Fitting a minibinder to GTP cyclohydrolase-2

A binder that covers a charged surface must make up for the water it displaces. The site on Vibrio vulnificus GTP cyclohydrolase-2 posed this problem, mixing acidic and basic side chains with polar loops and a few nonpolar patches.

Target sequence: MAEVRARVDFKVGAKSNIDAEILSFRGLKTDKEHVAVIFKSADVTQEVPLVRMHSECLTGDVFHSSRCDCGEQLEETINRMGESGGIILYLRQEGRGIGLYNKIDAYRLQSEGMNTYEANNHLGFDDDLRDFTEAAQMLEALGIKQIRLVTNNPKKIRELSEYGIEIVEVVNTSAHIKEGNESYLKAKVSHGKHHLKV

Starting sequence of the 77-residue minibinder: GKERVIKELARQLKKVFKENGFSEEEYEYSLNQLIELVKVIDLDDDEINYFYKNSGRILQYFFFMDEDVEMLMRLAQ

Computed backbone of the complex, before any changes:
């Protein structure tokens, strides 16, 4: 059974001014050092936490590489959740599961003229090798059984649901295209039923 | 216009999802997300051509990388 190992207050964001907690875990399926970052909600009427699963991208998250926008995604998530609350599950799943060194090999092939798809196929990788059951273990260790999940990826939806996490709302990553239309997008998801019946 | 983009995205999505073992229900859900997205965003003629020519890349970024549409539009610039 997975458990919270440590829970520490810290400040995050580009200006180090956003209050959060960082959590470590024990008893996860693998020995990967996933962490959760929890942002306190200013809106206390939110009963079901908003969750985003972010896979590690060293080149973007740490070095802010021009080759990817993973770091920009993470920064935007931190800013939004700093305002409205939420949980980032930071998963040590570099390269969508292929690992950092294989990802760097793919970058080299791209520099030599391959497009992204040719480079990944040349290296023999499927599109997404990630297993998201550890994210569900982390949520369970937090005592969280219901979430609002920010994702476009049906594999994340399926794997959390099959583990027993109830996804009451799937928030598309493009839900903020029209910031005044958030209610509209939520209503469309709700009328299409609470979650996928798969 | 947008109709040919939707058709090409649907074709590519079906291929990618079948190759990755996604169910028909997952395909239909994801296709509906793409259709709603394409209907609500403003695409000029150059952006329509970009989405059409790069449909496979767009699907990978949107579904597997959880990219938002604003980032996809920046890539089209």
């Amino acid at each position: 059974m997975a458990e919270v190992r440590a829970r520490v207050d810290f400040k995050v964001g580009a200006k180090s001014n956003i209050d959060a907690e960082i959590l470590s875990f024990r008893g996860l399926k693998t020995d990967k050092e996933h962490v959760a970052v929890i942002f306190k909600s200013a809106d206390v009427t939110q009963e079901v936490p908003l969750v985003r699963m972010h896979s590690e991208c060293l080149t973007g998250d740490v070095f802010h590489s021009s080759r990817c926008d993973c770091g920009e995604q993470l920064e935007e998530t931190i800013n939004r959740m700093g305002e409205s609350g939420g949980i980032i599950l930071y998963l040590r799943q570099e390269g969508r599961g292929i690992g950092l060194y294989n990802k760097i090999d793919a970058y080299r092939l791209q520099s030599e003229g391959m497009n992204t798809y040719e480079a990944n196929n040349h290296l023999g990788f499927d599109d997404d090798l990630r297993d998201f059951t550890e994210a569900a273990q982390m949520l369970e260790a937090l005592g969280i059984k219901q979430i609002r999940l920010v994702t476009n990826n049906p594999k994340k939806i399926r794997e959390l649901s099959e583990y027993g996490i109830e996804i009451v709302e799937v928030v598309n990553t493009s839900a903020h295209i029209k910031e005044g239309n958030e209610s509209y997008l939520k209503a469309k998801v709700s009328h299409g039923k609470h979650h996928l019946k798969v | 216009g947008k109709e040919r983009v939707i058709k090409e995205l649907a074709r590519q999505l079906k291929k990618v999802f079948k190759e990755n073992g996604f169910s028909e229900e997952e395909y239909e859900y994801s296709l509906n997300q793409l259709i709603e997205l394409v209907k609500v965003i403003d695409l000029d003629d150059d952006e329509i051509n970009y989405f059409y020519k790069n449909s496979g890349r767009i699907l990978q970024y949107f579904f597997f990388m959880d990219e938002d549409v604003e980032m996809l539009m920046r890539l089209a610039q």

All structures and effects on binding described here were computed, not measured. Each trial altered the template, the best design up to that point, and only a variant expected to bind better replaced it. Mutated positions always belong to the binder.

Trial 1 changed E to M at position 67, in the loop between helices 3 and 4. The glutamate had hydrogen-bonded to target Q73 but lay near target D69, another acid. The mutation was expected to help and was kept. Methionine retained only a backbone hydrogen bond to target T173, so relief of charge repulsion probably outweighed the lost bonds.

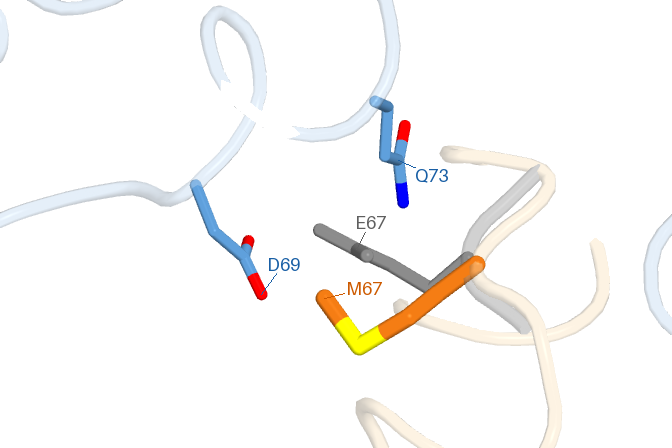
E to M at position 67, with the old side chain gray, the new one orange, and target D69 and Q73 blue. Here and below, any dashes link polar atoms that lie close in one sampled model; the description keeps to bonds found in a majority of the models.

Trial 2 changed G to E at position 56 in helix 3, where glycine had no consistent partner. This too was expected to help, and it entered the template. The glutamate rested against target Y117, while binder F64 and M65 gained contact with target R96. The added surface was a plausible source of the benefit.

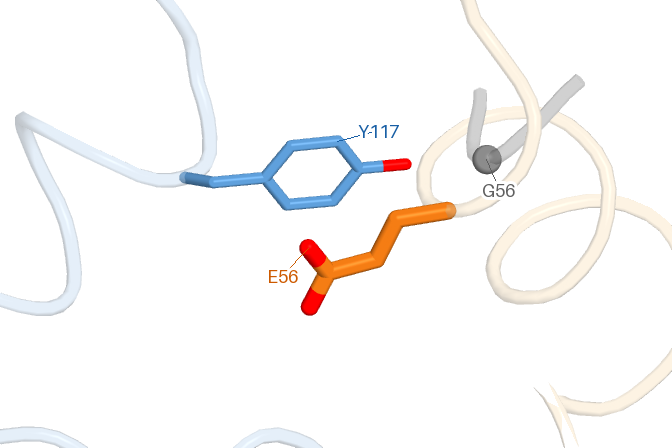
G to E at position 56, beside target Y117.

Trial 3 changed E to D at position 26 in helix 2. The glutamate had lain against target P154 and formed a salt bridge with target R158. Shortening it was expected to hurt. Aspartate preserved both interactions, and contacts elsewhere were both gained and lost, leaving no clear explanation.

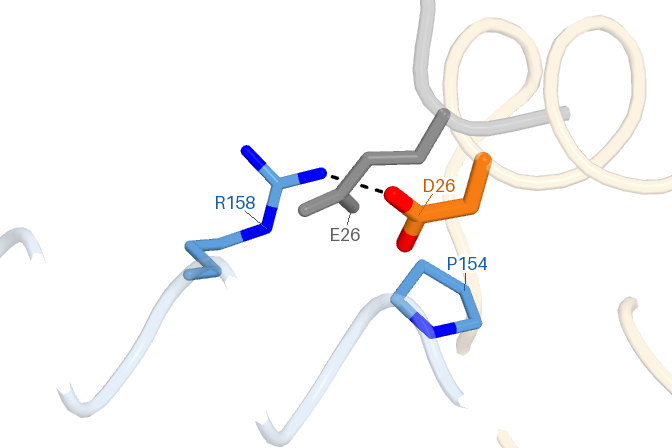
E to D at position 26, with target P154 and R158.

Trial 4 changed F to Y at position 62 in helix 3, where phenylalanine had met target N152 through packing and a backbone hydrogen bond. Expected to help, the tyrosine was carried forward. It kept those contacts and added a side-chain hydrogen bond to target N152, suggesting that a hydroxyl suited this polar loop.

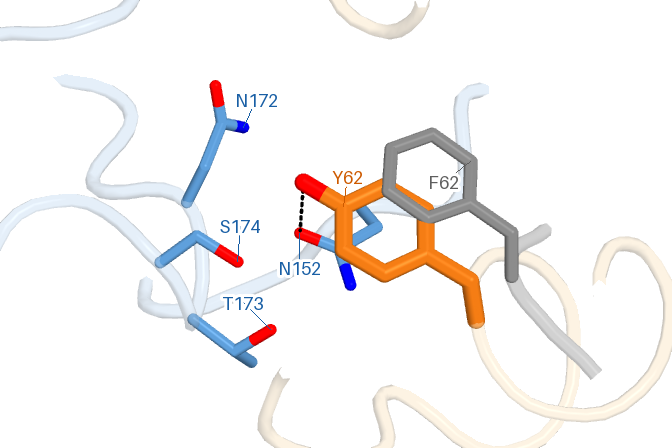
F to Y at position 62, among target N152, N172, T173 and S174.

Trial 5 combined Y to I at position 29 and V to E at position 40, in helix 2, with Q to E at position 60 and M to Q at position 65, in helix 3. Binder Q60 had hydrogen-bonded to target R96, whereas the other three had at most grazed the target. Together the mutations were expected to help, and all were adopted. Binder E60 formed a salt bridge with target R96, and binder E40 met target I177, while positions 29 and 65 made little contact. The charge pair may have contributed, but no mutation was tested alone.

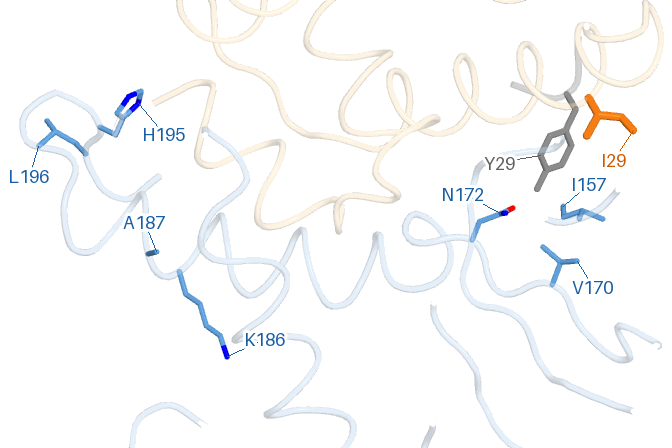
Y to I at position 29, with target residues including I157, V170 and N172.

Trial 6 changed Y to V at position 61 in helix 3. The tyrosine had hydrogen-bonded to target D69 and leaned on target C70. Valine was expected to hurt. It held neither contact and the binder shifted, presumably because the small side chain lacked both the reach and the hydroxyl.

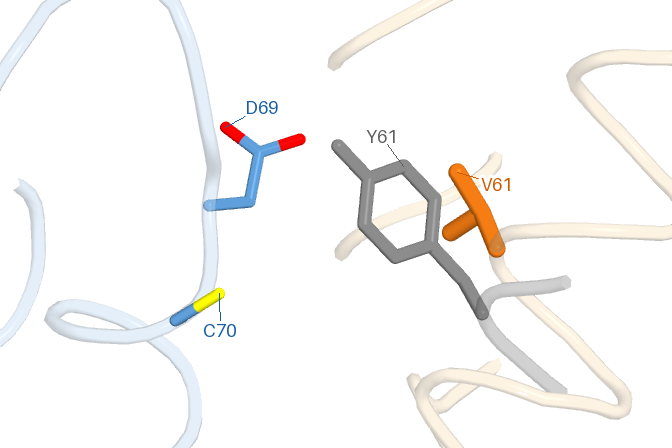
Y to V at position 61, with target D69 and C70.

Trial 7 changed E to D at position 19 in helix 1, which had only brushed target D127. Predicted binding was about the same, so the template stood. Aspartate made equally faint contact, as might be expected at the edge of an interface.

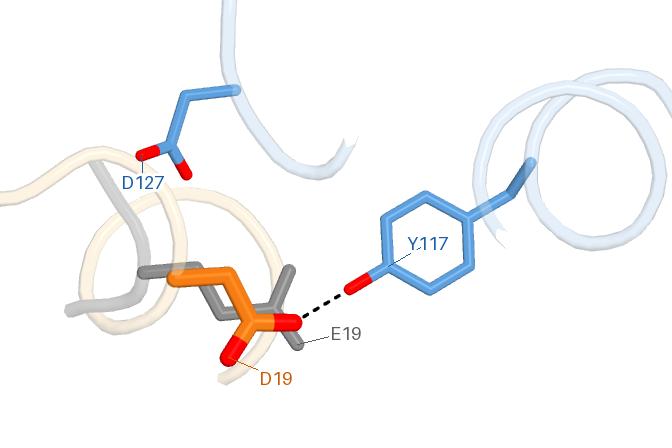
E to D at position 19, near target Y117 and D127.

Trial 8 changed F to T at position 22, a loop residue that had covered target P154 and K155. The mutation was expected to be roughly neutral and was not kept. Threonine retained only the lysine contact, but binder E19 and N20 made new hydrogen bonds to target D128, perhaps offsetting the lost packing.

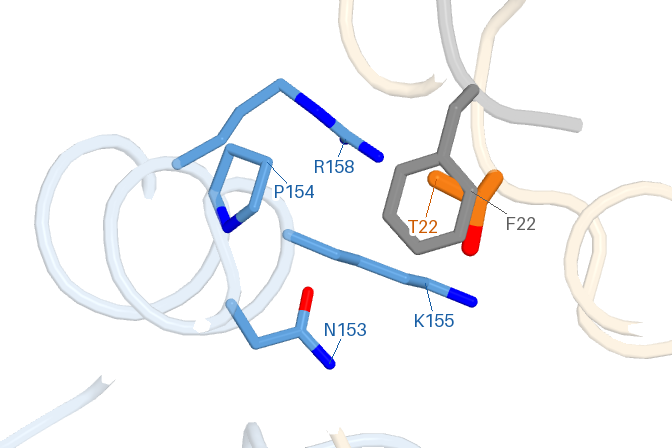
F to T at position 22, with target N153, P154, K155 and R158.

Trial 9 changed N to G at position 20 in helix 1. The asparagine had touched target D127 and hydrogen-bonded to the backbone of target D128. This mutation was expected to hurt greatly. The binder moved, leaving glycine just within reach of target R158. The side chain had probably secured this end of the interface, and glycine may also have loosened the helix.

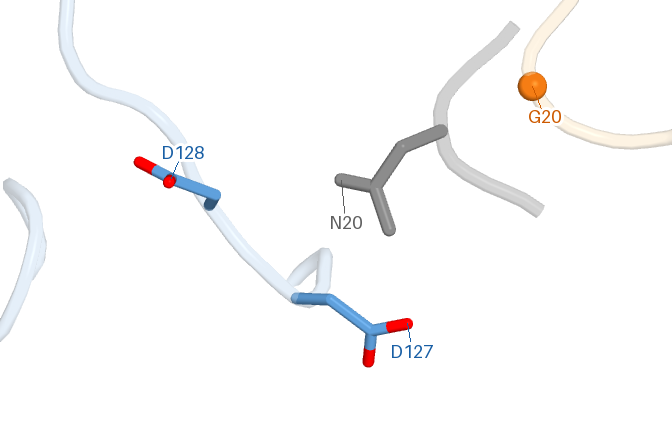
N to G at position 20, beside target D127 and D128.

Trial 10 combined E to F at positions 19 and 26, E to D at position 56, and F to D at position 64. Binder E19 and E56 had been in marginal contact, while binder E26 had paired with target R158. Binder F64, in helix 3, had rested on target D128 and made a backbone hydrogen bond to target R130. The set was expected to hurt severely. In the shifted complex, the salt bridge to target R158 was gone and binder D64 lay near the like charge of target D128. Either could have been costly, but their effects could not be separated.

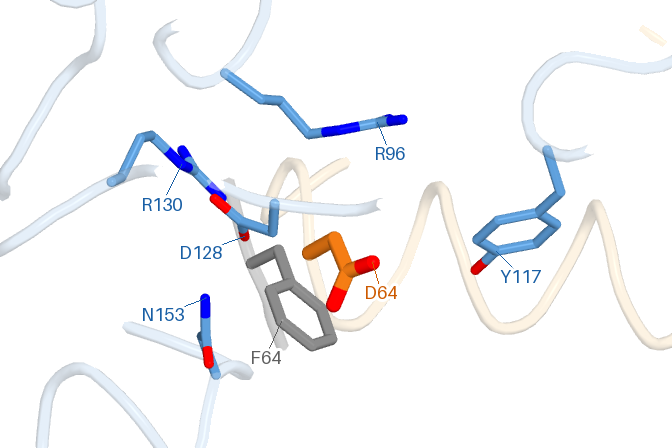
F to D at position 64, with target residues including D128 and R130.

Trial 11 changed Y to E at position 61, replacing the ring that had engaged target D69 and C70. The substitution was expected to hurt. Glutamate found no lasting partner. Since uncharged valine had also fared poorly, loss of the tyrosine's contacts was a likelier shared cause than repulsion.

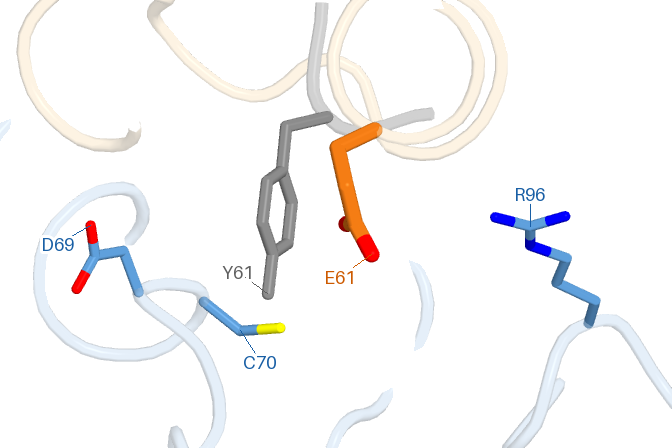
Y to E at position 61, near target D69, C70 and R96.

Trial 12 combined Q to S at position 33 and L to I at position 37, in helix 2, with E to Y at position 60 and L to N at position 75, the latter in helix 4. The old residues had, respectively, hydrogen-bonded to target N172, skimmed target S174 and I177, paired with target R96, and touched target D69. The combination was expected to hurt badly. The binder shifted, and its new Y60 and N75 hydrogen-bonded to target R96 and E72, respectively, while its I37 met target S174. These gains may have been poor exchange for the lost salt bridge and the bond to target N172, though no single mutation could be blamed.

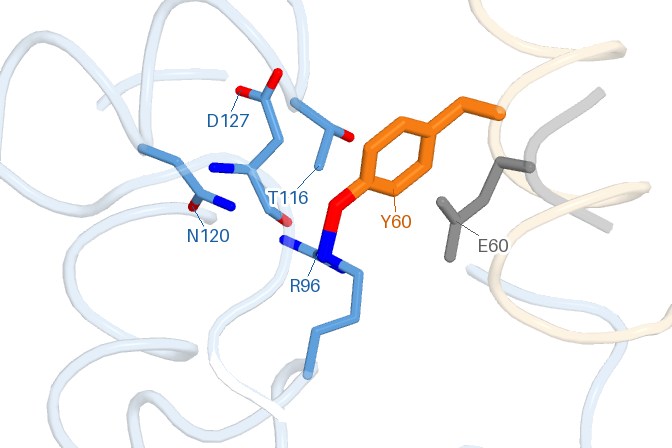
E to Y at position 60, with target R96, T116, N120 and D127.

Trial 13 changed Y to R at position 52, a helix 3 site without a regular target partner. Little change in binding was expected, and the template kept its tyrosine. Arginine likewise engaged nothing, which probably explained the indifference.

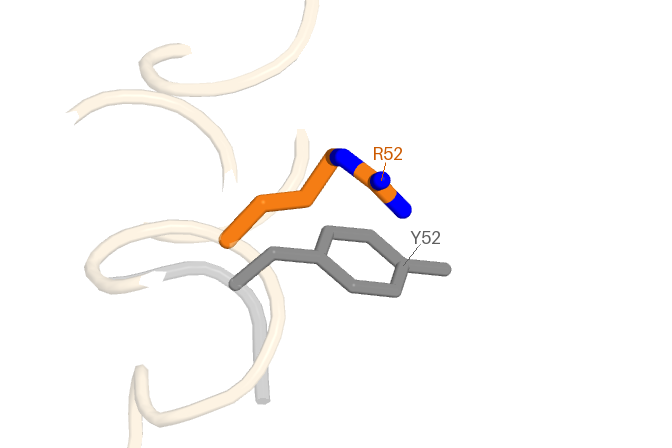
Y to R at position 52, with no target residue near enough to show.

Trial 14 changed D to Y at position 66, in the loop after helix 3. The aspartate had formed a salt bridge with target K156 and hydrogen bonds to target T151 and the backbone of target N152 and N153. Tyrosine was expected to hurt greatly. The variant could not be placed reliably on the target, so its contacts were unknown. A bulky neutral ring probably could not substitute for a compact carboxylate in that network.

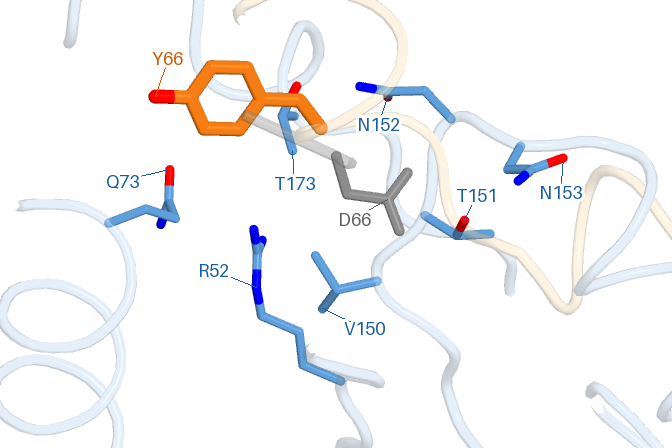
D to Y at position 66, overlaid on the template's pose, with target residues including T151, N152 and N153.

Trial 15 changed F to Y at position 64, whose ring had lain against target D128. The added hydroxyl was expected to hurt severely. Tyrosine kept the backbone bond to target R130 but settled against target R96 and Y117, and the displaced binder lost its N20 contacts with target D127 and D128. The original fit may have left no room for a polar tip.

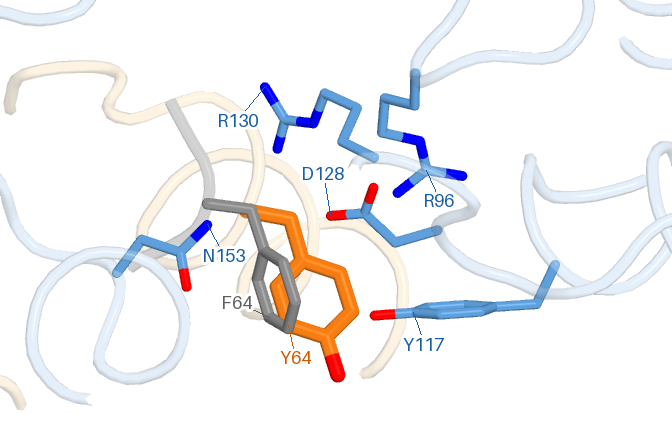
F to Y at position 64, among target R96, Y117, D128, R130 and N153.

Trial 16 changed Y to F at position 62. In this template, the tyrosine had touched target N152 and hydrogen-bonded to target S174. Removing its hydroxyl was expected to hurt greatly. Phenylalanine held target N152 but lost target S174, and the binder shifted. Together with trial 4, this suggested that the hydroxyl mattered, although its partner differed between templates.

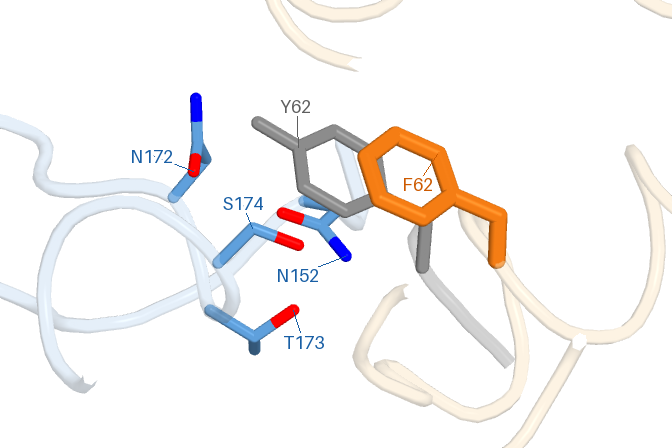
Y to F at position 62, with target N152, N172, T173 and S174.

The best design was the template from trial 5, predicted to bind far better than the start. Its new residues were I29, E40, E56, E60, Y62, Q65 and M67.

Final sequence: GKERVIKELARQLKKVFKENGFSEEEYEISLNQLIELVKEIDLDDDEINYFYKNSERILEYYFFQDMDVEMLMRLAQ

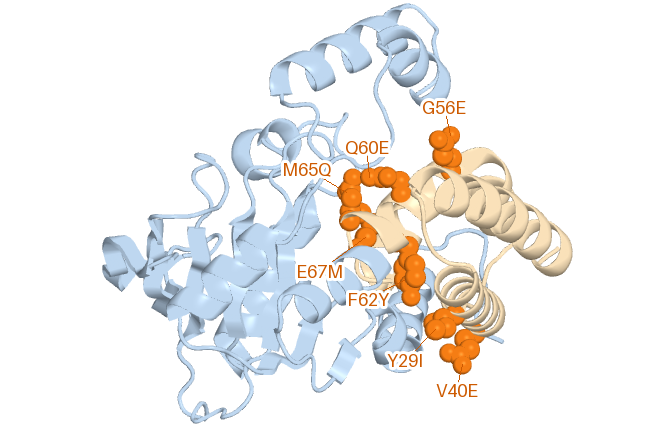
The final complex, with the target pale blue, the binder pale orange, and side chains that differ from the start as orange spheres.

The predictions favored a binder with a compact acid at position 66 beside target T151 and K156, an asparagine at 20 reaching the backbone of target D128, and aromatic rings along helix 3. Those rings were not interchangeable: tyrosine suited positions 61 and 62, where it could hydrogen-bond, whereas phenylalanine suited 64. Glutamate was favored at 26, facing target R158, and at 56, near target Y117. It also seemed to suit 60, facing target R96, though that evidence came only from combined mutations. Positions 19, 22 and 52 tolerated the single substitutions tried. The predictions argued against placing an acid at 67 near target D69, shortening the acid at 26, or replacing the side chains at 20, 61, 62, 64 and 66, where in two cases a single hydroxyl made a large difference.